Editing a nanobody against a Jannaschia AsnC family protein

The target is an AsnC family protein from Jannaschia: MNCVFVQIRCKPATAYKVAEAIALREIHSELYSTSGEYDLLVKLYIPKDKDVGLYINDNLLDIEGIERTLTTLTFRTF

The starting nanobody, numbered sequentially along its chain: DVQLVESGGGLVQAGGSLRVSCAASGRTFSIYAMGWFRQAPGKEREFVAAIIWSDGSTYYADSVKGRFTISRDSAKNTVYLQMNSLKPEDTAVYYCAAINDESEELLSLSEFYRYWGQGTQVTVSS

This is the structural model for those sequences.
């Protein structure tokens, strides 16, 4: 499994609906509302046989209300 | 929700120049960057260039640096790729693409681009 973090900026007044949609898809290991430039932080475990970009596009980015994302790839846990 | 339309492709002699353009419409405020990719027959799609919409910062594949220039006209929601010193190996379908992820190190990776145009053929004859 590859661990990936995605910060999500939502359209105004949509953050809770976006979070609900993510939760219903059951794709996240952790999901938080955050302060700052982004509204949500999602932690994903992506199967190693899956393309990370396609997985995010197919499973996350089609959710209505997502305006921008910032994807952070990880390589190892300490 | 974002539509991308390429134009300006064609046939050109080696050493010549050609400019392709891509007009964006729809929910364009969601675009972080726009890029050009190309695909020759039997080959994988290859990154060419990208431009960050807000500040105009540009990125190029090594194979095109010094020959190609990406630019934008924000008033027209249009990006351009000026291709100079064209070589037969530049022959490909050129695709315009747009990304709403702000990870700059991922601008060369086609799988992170959400929106794609239909492509425009560029043919460079020797």
């Amino acid at each position: 499994m590859n661990c990936v973090f995605v910060q999500i900026r939502c359209k105004p007044a949509t953050a809770y609906k976006v979070a609900e949609a993510i939760a219903l898809r059951e794709i996240h290991s952790e999901l938080y509302s955050t302060s700052g430039e982004y509204d949500l932080l999602v932690k994903l475990y992506i199967p190693k046989d899956k393309d990370v970009g396609l997985y995010i596009n197919d499973n996350l980015l089609d959710i209505e209300g997502i305006e921008r994302t910032l994807t952070t790839l990880t390589f190892r846990t300490f | 929700d974002v539509q991308l339309v390429e134009s300006g492709g064609g046939l050109v002699q080696a050493g010549g120049s050609l400019r392709v353009s891509c007009a964006a419409s729809g929910r364009t405020f969601s675009i972080y960057a726009m890029g050009w990719f190309r695909q020759a027959p039997g080959k994988e799609r290859e990154f060419v260039a990208a431009i960050i919409w807000s500040d105009g910062s540009t990125y190029y594949a090594d194979s095109v640096k010094g020959r190609f220039t990406i630019s934008r006209d924000s008033a027209k929601n249009t990006v351009y790729l000026q291709m100079n010193s064209l070589k037969p190996e530049d022959t490909a379908v050129y695709y315009c693409a747009a990304i709403n992820d702000e990870s700059e190190e991922l601008l060369s990776l086609s799988e992170f681009y959400r929106y794609w145009g239909q492509g425009t053929q560029v043919t460079v004859s020797s």

All structures and outcomes here are computed, and none has been confirmed by experiment.

The first candidate is F29L, in the binder's CDR1, where the phenylalanine rests against target E67. It is predicted to bind about as well as the starting design, which remains the current lead. The leucine only grazes target E67 and R68, suggesting that the ring's packing contributes little.

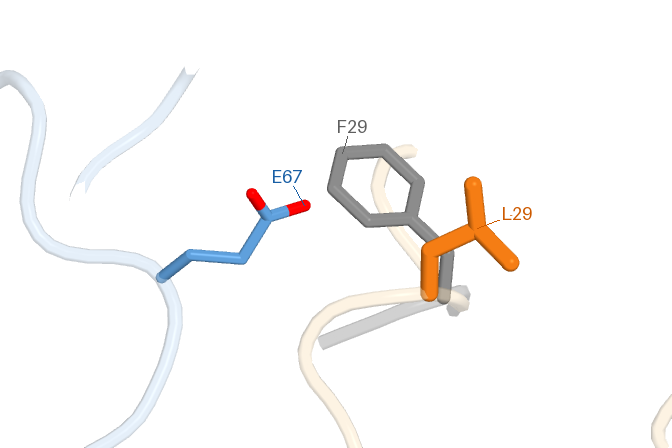
F29L beside target E67, with the old side chain gray, the new one orange and target residues blue. Each close-up shows one of several predicted models, with close polar atoms joined by dashes; only those that persist from model to model count as bonds in the text.

Next come E111I and R114K in CDR3. Binder E111 lies against target G53, L54 and the like-charged D51, with a backbone hydrogen bond to N57. Binder R114 touches target L61 and hydrogen-bonds to its backbone. The pair is expected to leave a much weaker binder, with no reliable placement on the target. A branched isoleucine may fit poorly, or lysine may not replace arginine's contacts; the two cannot be separated.

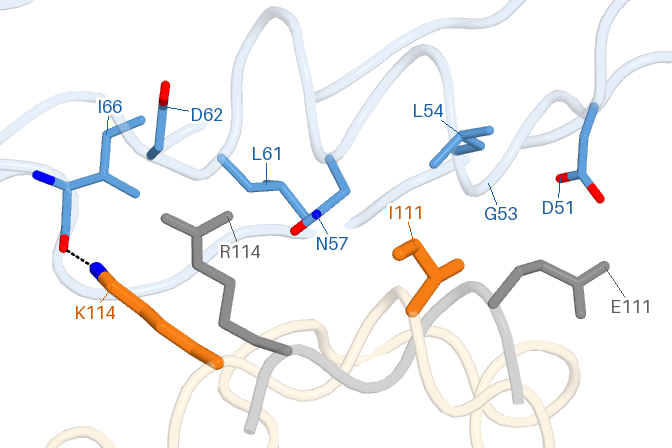
E111I and R114K near target D51, G53, L54, N57 and L61.

S103V and L106I change CDR3 residues that both meet target T71, the serine bonding to its backbone and the leucine packing against it. Predicted binding is far worse, and the pose is uncertain. Valine lacks a hydroxyl, and both replacements branch close to the backbone, so either could disturb the loop.

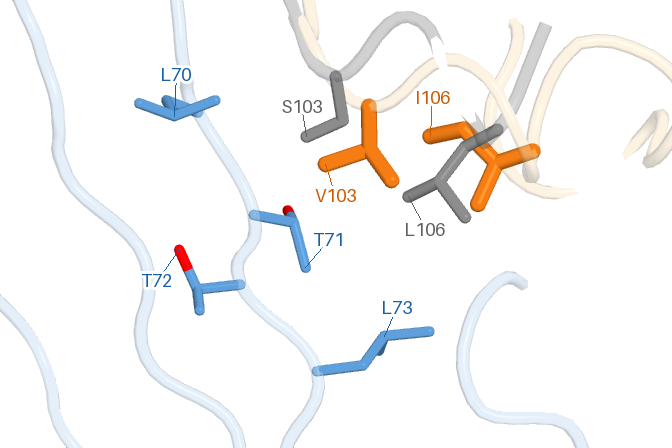
S103V and L106I beside target L70 through L73.

D101L is paired with R114T, at the binder's contact with target L61. In CDR3, D101 lies along target T69, L70 and T71, hydrogen-bonding to both threonines and the T71 backbone. Modelled binding falls sharply, leaving no dependable pose. Leucine cannot make the aspartate's side-chain bonds, a plausible cause, though R114T may contribute.

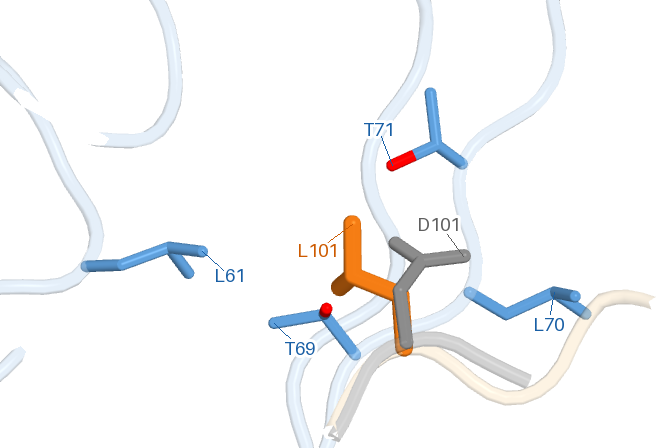
D101L, laid onto the earlier design's pose, with target L61, T69, L70 and T71.

F29A removes the binder's ring from target E67, while D101N turns the acid facing target T69 and T71 into an amide. This candidate is computed to bind far less favorably and has no settled position. Given the earlier tolerance at 29, I suspect D101N, which swaps an acceptor for a donor and loses the charge, but it is not tested alone.

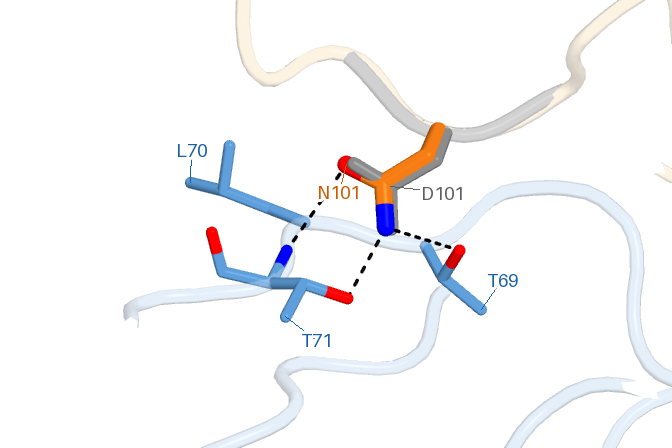
D101N with target T69, L70 and T71.

Y32F and N100L come together. Y32, in CDR1, packs against target R68, and N100, in CDR3, pairs its backbone with that of target T69. The edits are predicted to make a stronger binder, and both pass into the current lead. F32 and L100 keep the same contacts, which leaves the gain unexplained. Less polar side chains may be easier to bury here, but neither edit can take the credit alone.

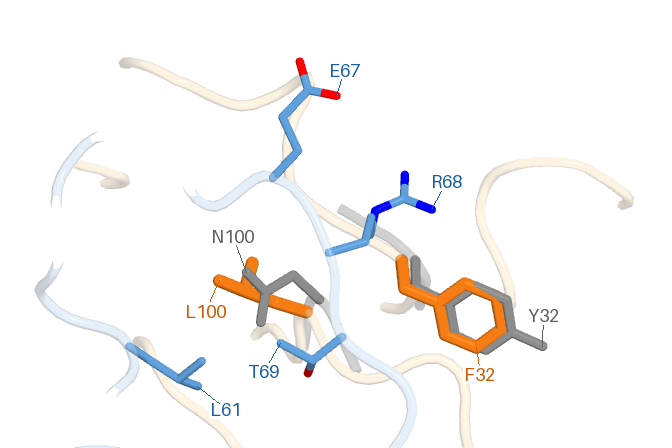
N100L and Y32F near target L61, E67, R68 and T69.

F29L returns with R114P. In the current lead, F29 touches target E67 and makes a backbone hydrogen bond to R68, while R114 rests on target L61. Predicted binding is worse. L29 keeps the backbone bond, P114 meets target N57 and L61, and binder R27 gains a bond to the target I66 backbone. These contacts do not explain the loss; since F29L was neutral before, proline's constraint on the backbone is the likelier cause.

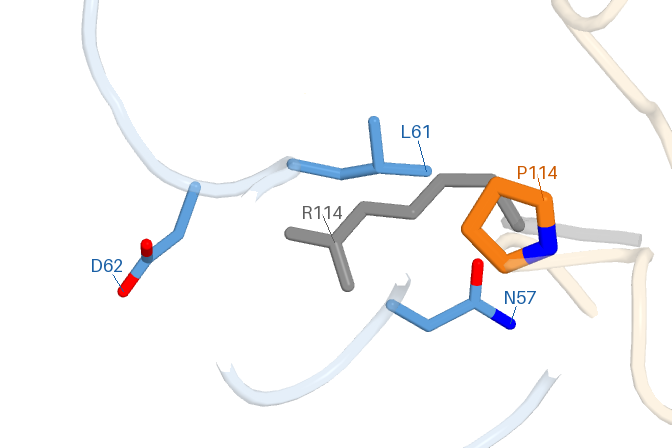
R114P with target N57, L61 and D62.

E102Y replaces a CDR3 glutamate that forms salt bridges with target R9 and R68, hydrogen-bonds to Y38 and pairs its backbone with T69. The edit severely impairs modelled binding, and no convincing pose emerges. A bulky neutral ring is presumably a poor substitute for an acid between arginines.

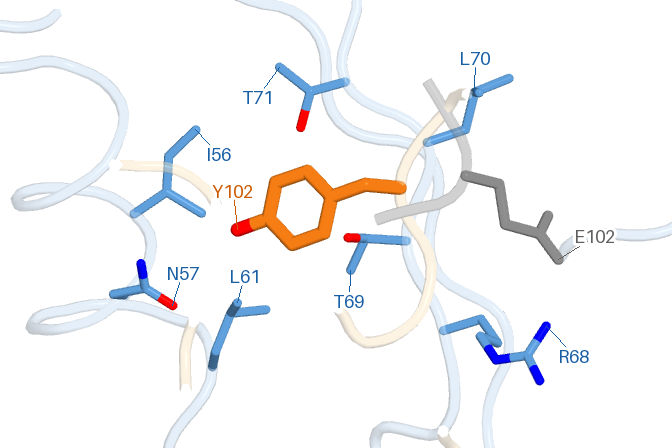
E102Y, laid onto the earlier design's pose, with target residues including R68, T69, L70 and T71.

L100Y changes the binder's other backbone partner of target T69. In the computed complex it binds less favorably than the current lead. The pairing survives, but binder I31 loses its backbone bond to target R68, so the larger side chain may be nudging CDR1.

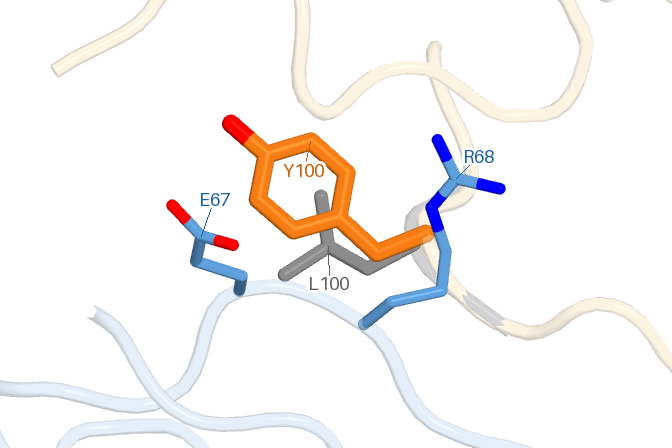
L100Y near target E67 and R68.

F32L puts a leucine where the binder's ring lies against target R68. It is expected to give a far weaker binder, and its placement is unreliable. Tyrosine and phenylalanine both serve here, suggesting a need for a flat aromatic face against the arginine.

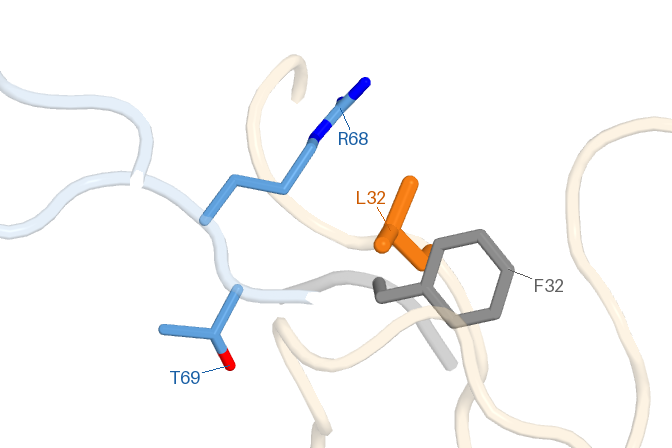
F32L with target R68 and T69.

E105L alters a CDR3 residue with no consistent target contact. Predicted binding is much worse. The leucine makes no lasting contact either, so the interface offers no explanation; the glutamate may help shape the loop.

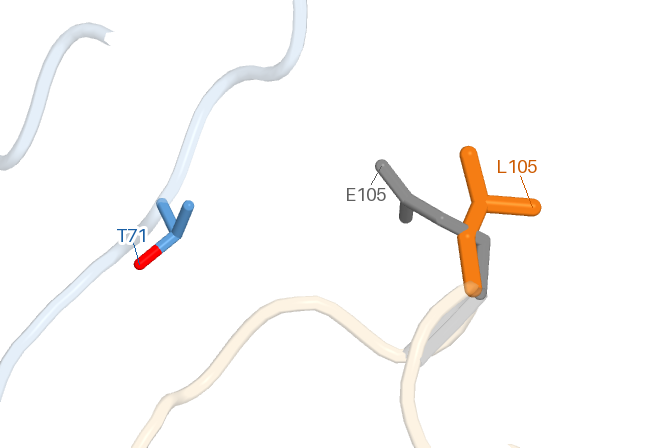
E105L near target T71.

S103N changes the binder serine that hydrogen-bonds to the target T71 backbone. It improves modelled binding and joins the current lead. Asparagine bonds to the same backbone, perhaps with better reach or geometry. That would fit the earlier loss with nonpolar valine, although L106I accompanied that edit.

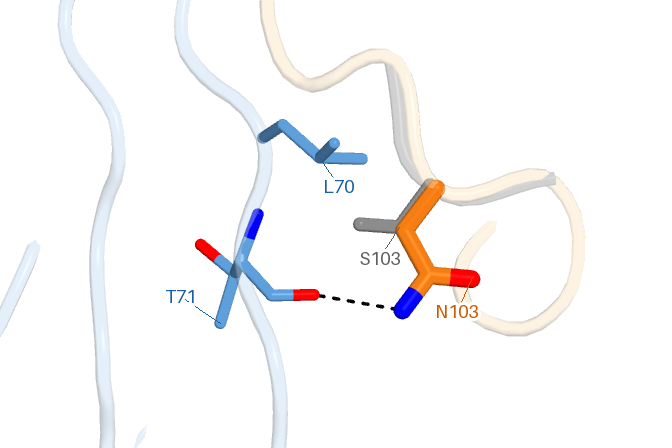
S103N with target L70 and T71.

L100F and E111G are combined, one at the binder's backbone pairing with target T69, the other beside target D51, G53 and L54. The candidate is predicted to bind about as well as the current lead, and neither edit is kept. F100 holds the pairing, while G111 retains the bond to target N57 and adds a backbone bond with L54. Binder F112 gains packing on target T71 and binder R114 bonds to the L61 backbone, but binder F29 loses its bond to R68. Gains and losses may be cancelling.

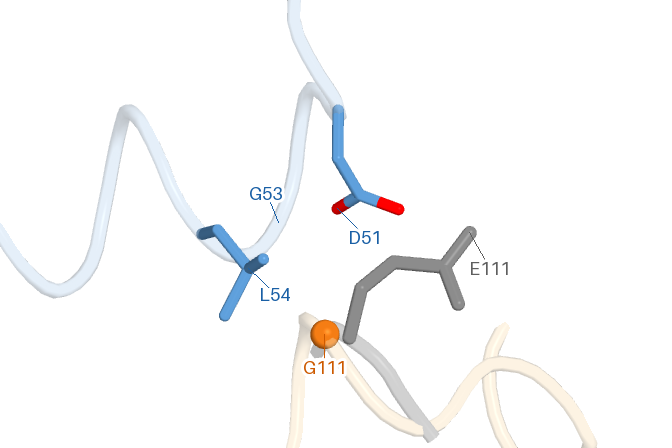
E111G with target D51, G53 and L54.

F29S puts a small polar residue where the binder touches target E67 and bonds through its backbone to R68. It is expected to leave an about equally good binder, so the current lead stands. The backbone bond remains, and binder L100 now packs against target L61 and T69. As with leucine, the ring appears dispensable.

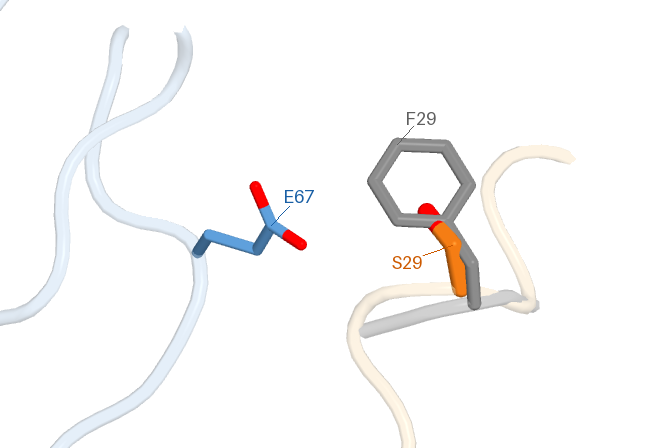
F29S beside target E67.

D101R reverses the binder's charge facing target T69 through T71. Predicted binding is far worse, with no trustworthy pose. Arginine is probably too long and ill suited to the aspartate's hydrogen bonds. This single edit strengthens the suspicion that losing D101 also hurt the leucine and asparagine candidates.

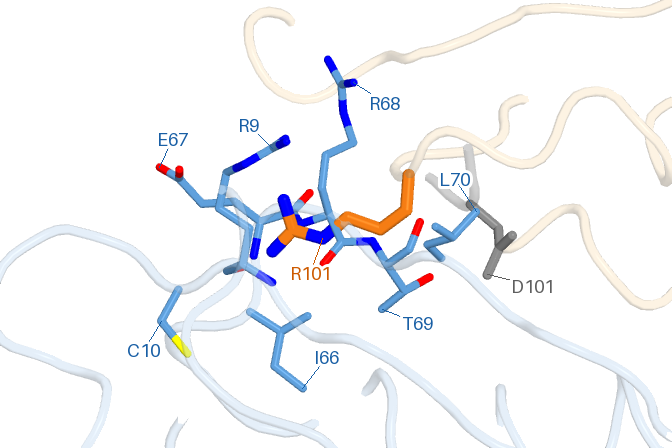
D101R, laid onto the earlier design's pose, with target residues including R9, R68, T69 and L70.

E111G now appears alone, removing the binder's acid from beside target D51, G53 and L54. It improves computed binding and is carried forward. Glycine keeps the bond to target N57 and makes a backbone bond with L54, while binder L106 gains packing on target L73 and binder F112 on T71. Losing both charge repulsion and bulk probably lets the loop settle closer, which isoleucine would not allow. The comparison also suggests that L100F offset this benefit earlier.

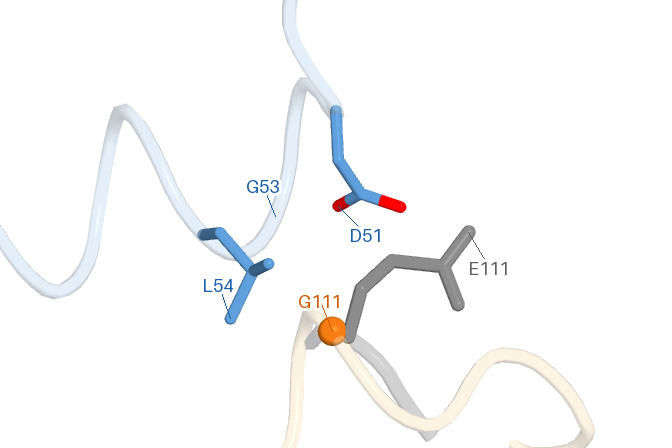
E111G beside target D51, G53 and L54.

The best design carries Y32F, N100L, S103N and E111G. It is predicted to bind far better than the start, with a confidently modelled interface.

Its sequence is: DVQLVESGGGLVQAGGSLRVSCAASGRTFSIFAMGWFRQAPGKEREFVAAIIWSDGSTYYADSVKGRFTISRDSAKNTVYLQMNSLKPEDTAVYYCAAILDENEELLSLSGFYRYWGQGTQVTVSS

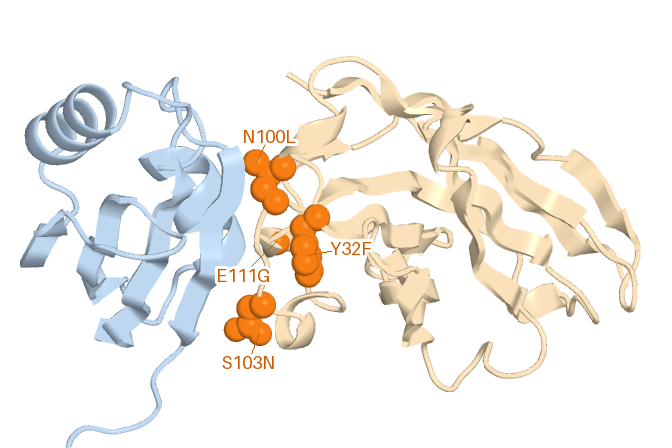
The final complex, with the target pale blue, the binder pale orange and side chains that differ from the start as orange spheres.

The predictions favor a binder that follows the target strand from R68 to T71, with backbone bonds from CDR1 to R68 and from binder positions 100 and 102 to T69. They favor keeping aspartate at 101 for the target's threonines and glutamate at 102 for its R9, R68 and Y38. Binder position 32 wants an aromatic ring against R68, 103 a polar group for the T71 backbone, preferably asparagine, and 100 leucine rather than a ring.

At the target helix around G53 and L54, the predictions favor glycine at binder position 111, with hydrophobic L106 and F112 packing nearby on target L73, T71 and V52. Binder position 29 tolerates leucine or serine. The changes to avoid are replacing the acids at 101 and 102, putting leucine at 32 or 105 and, less certainly, proline at 114. An acid facing target D51 is also best left out.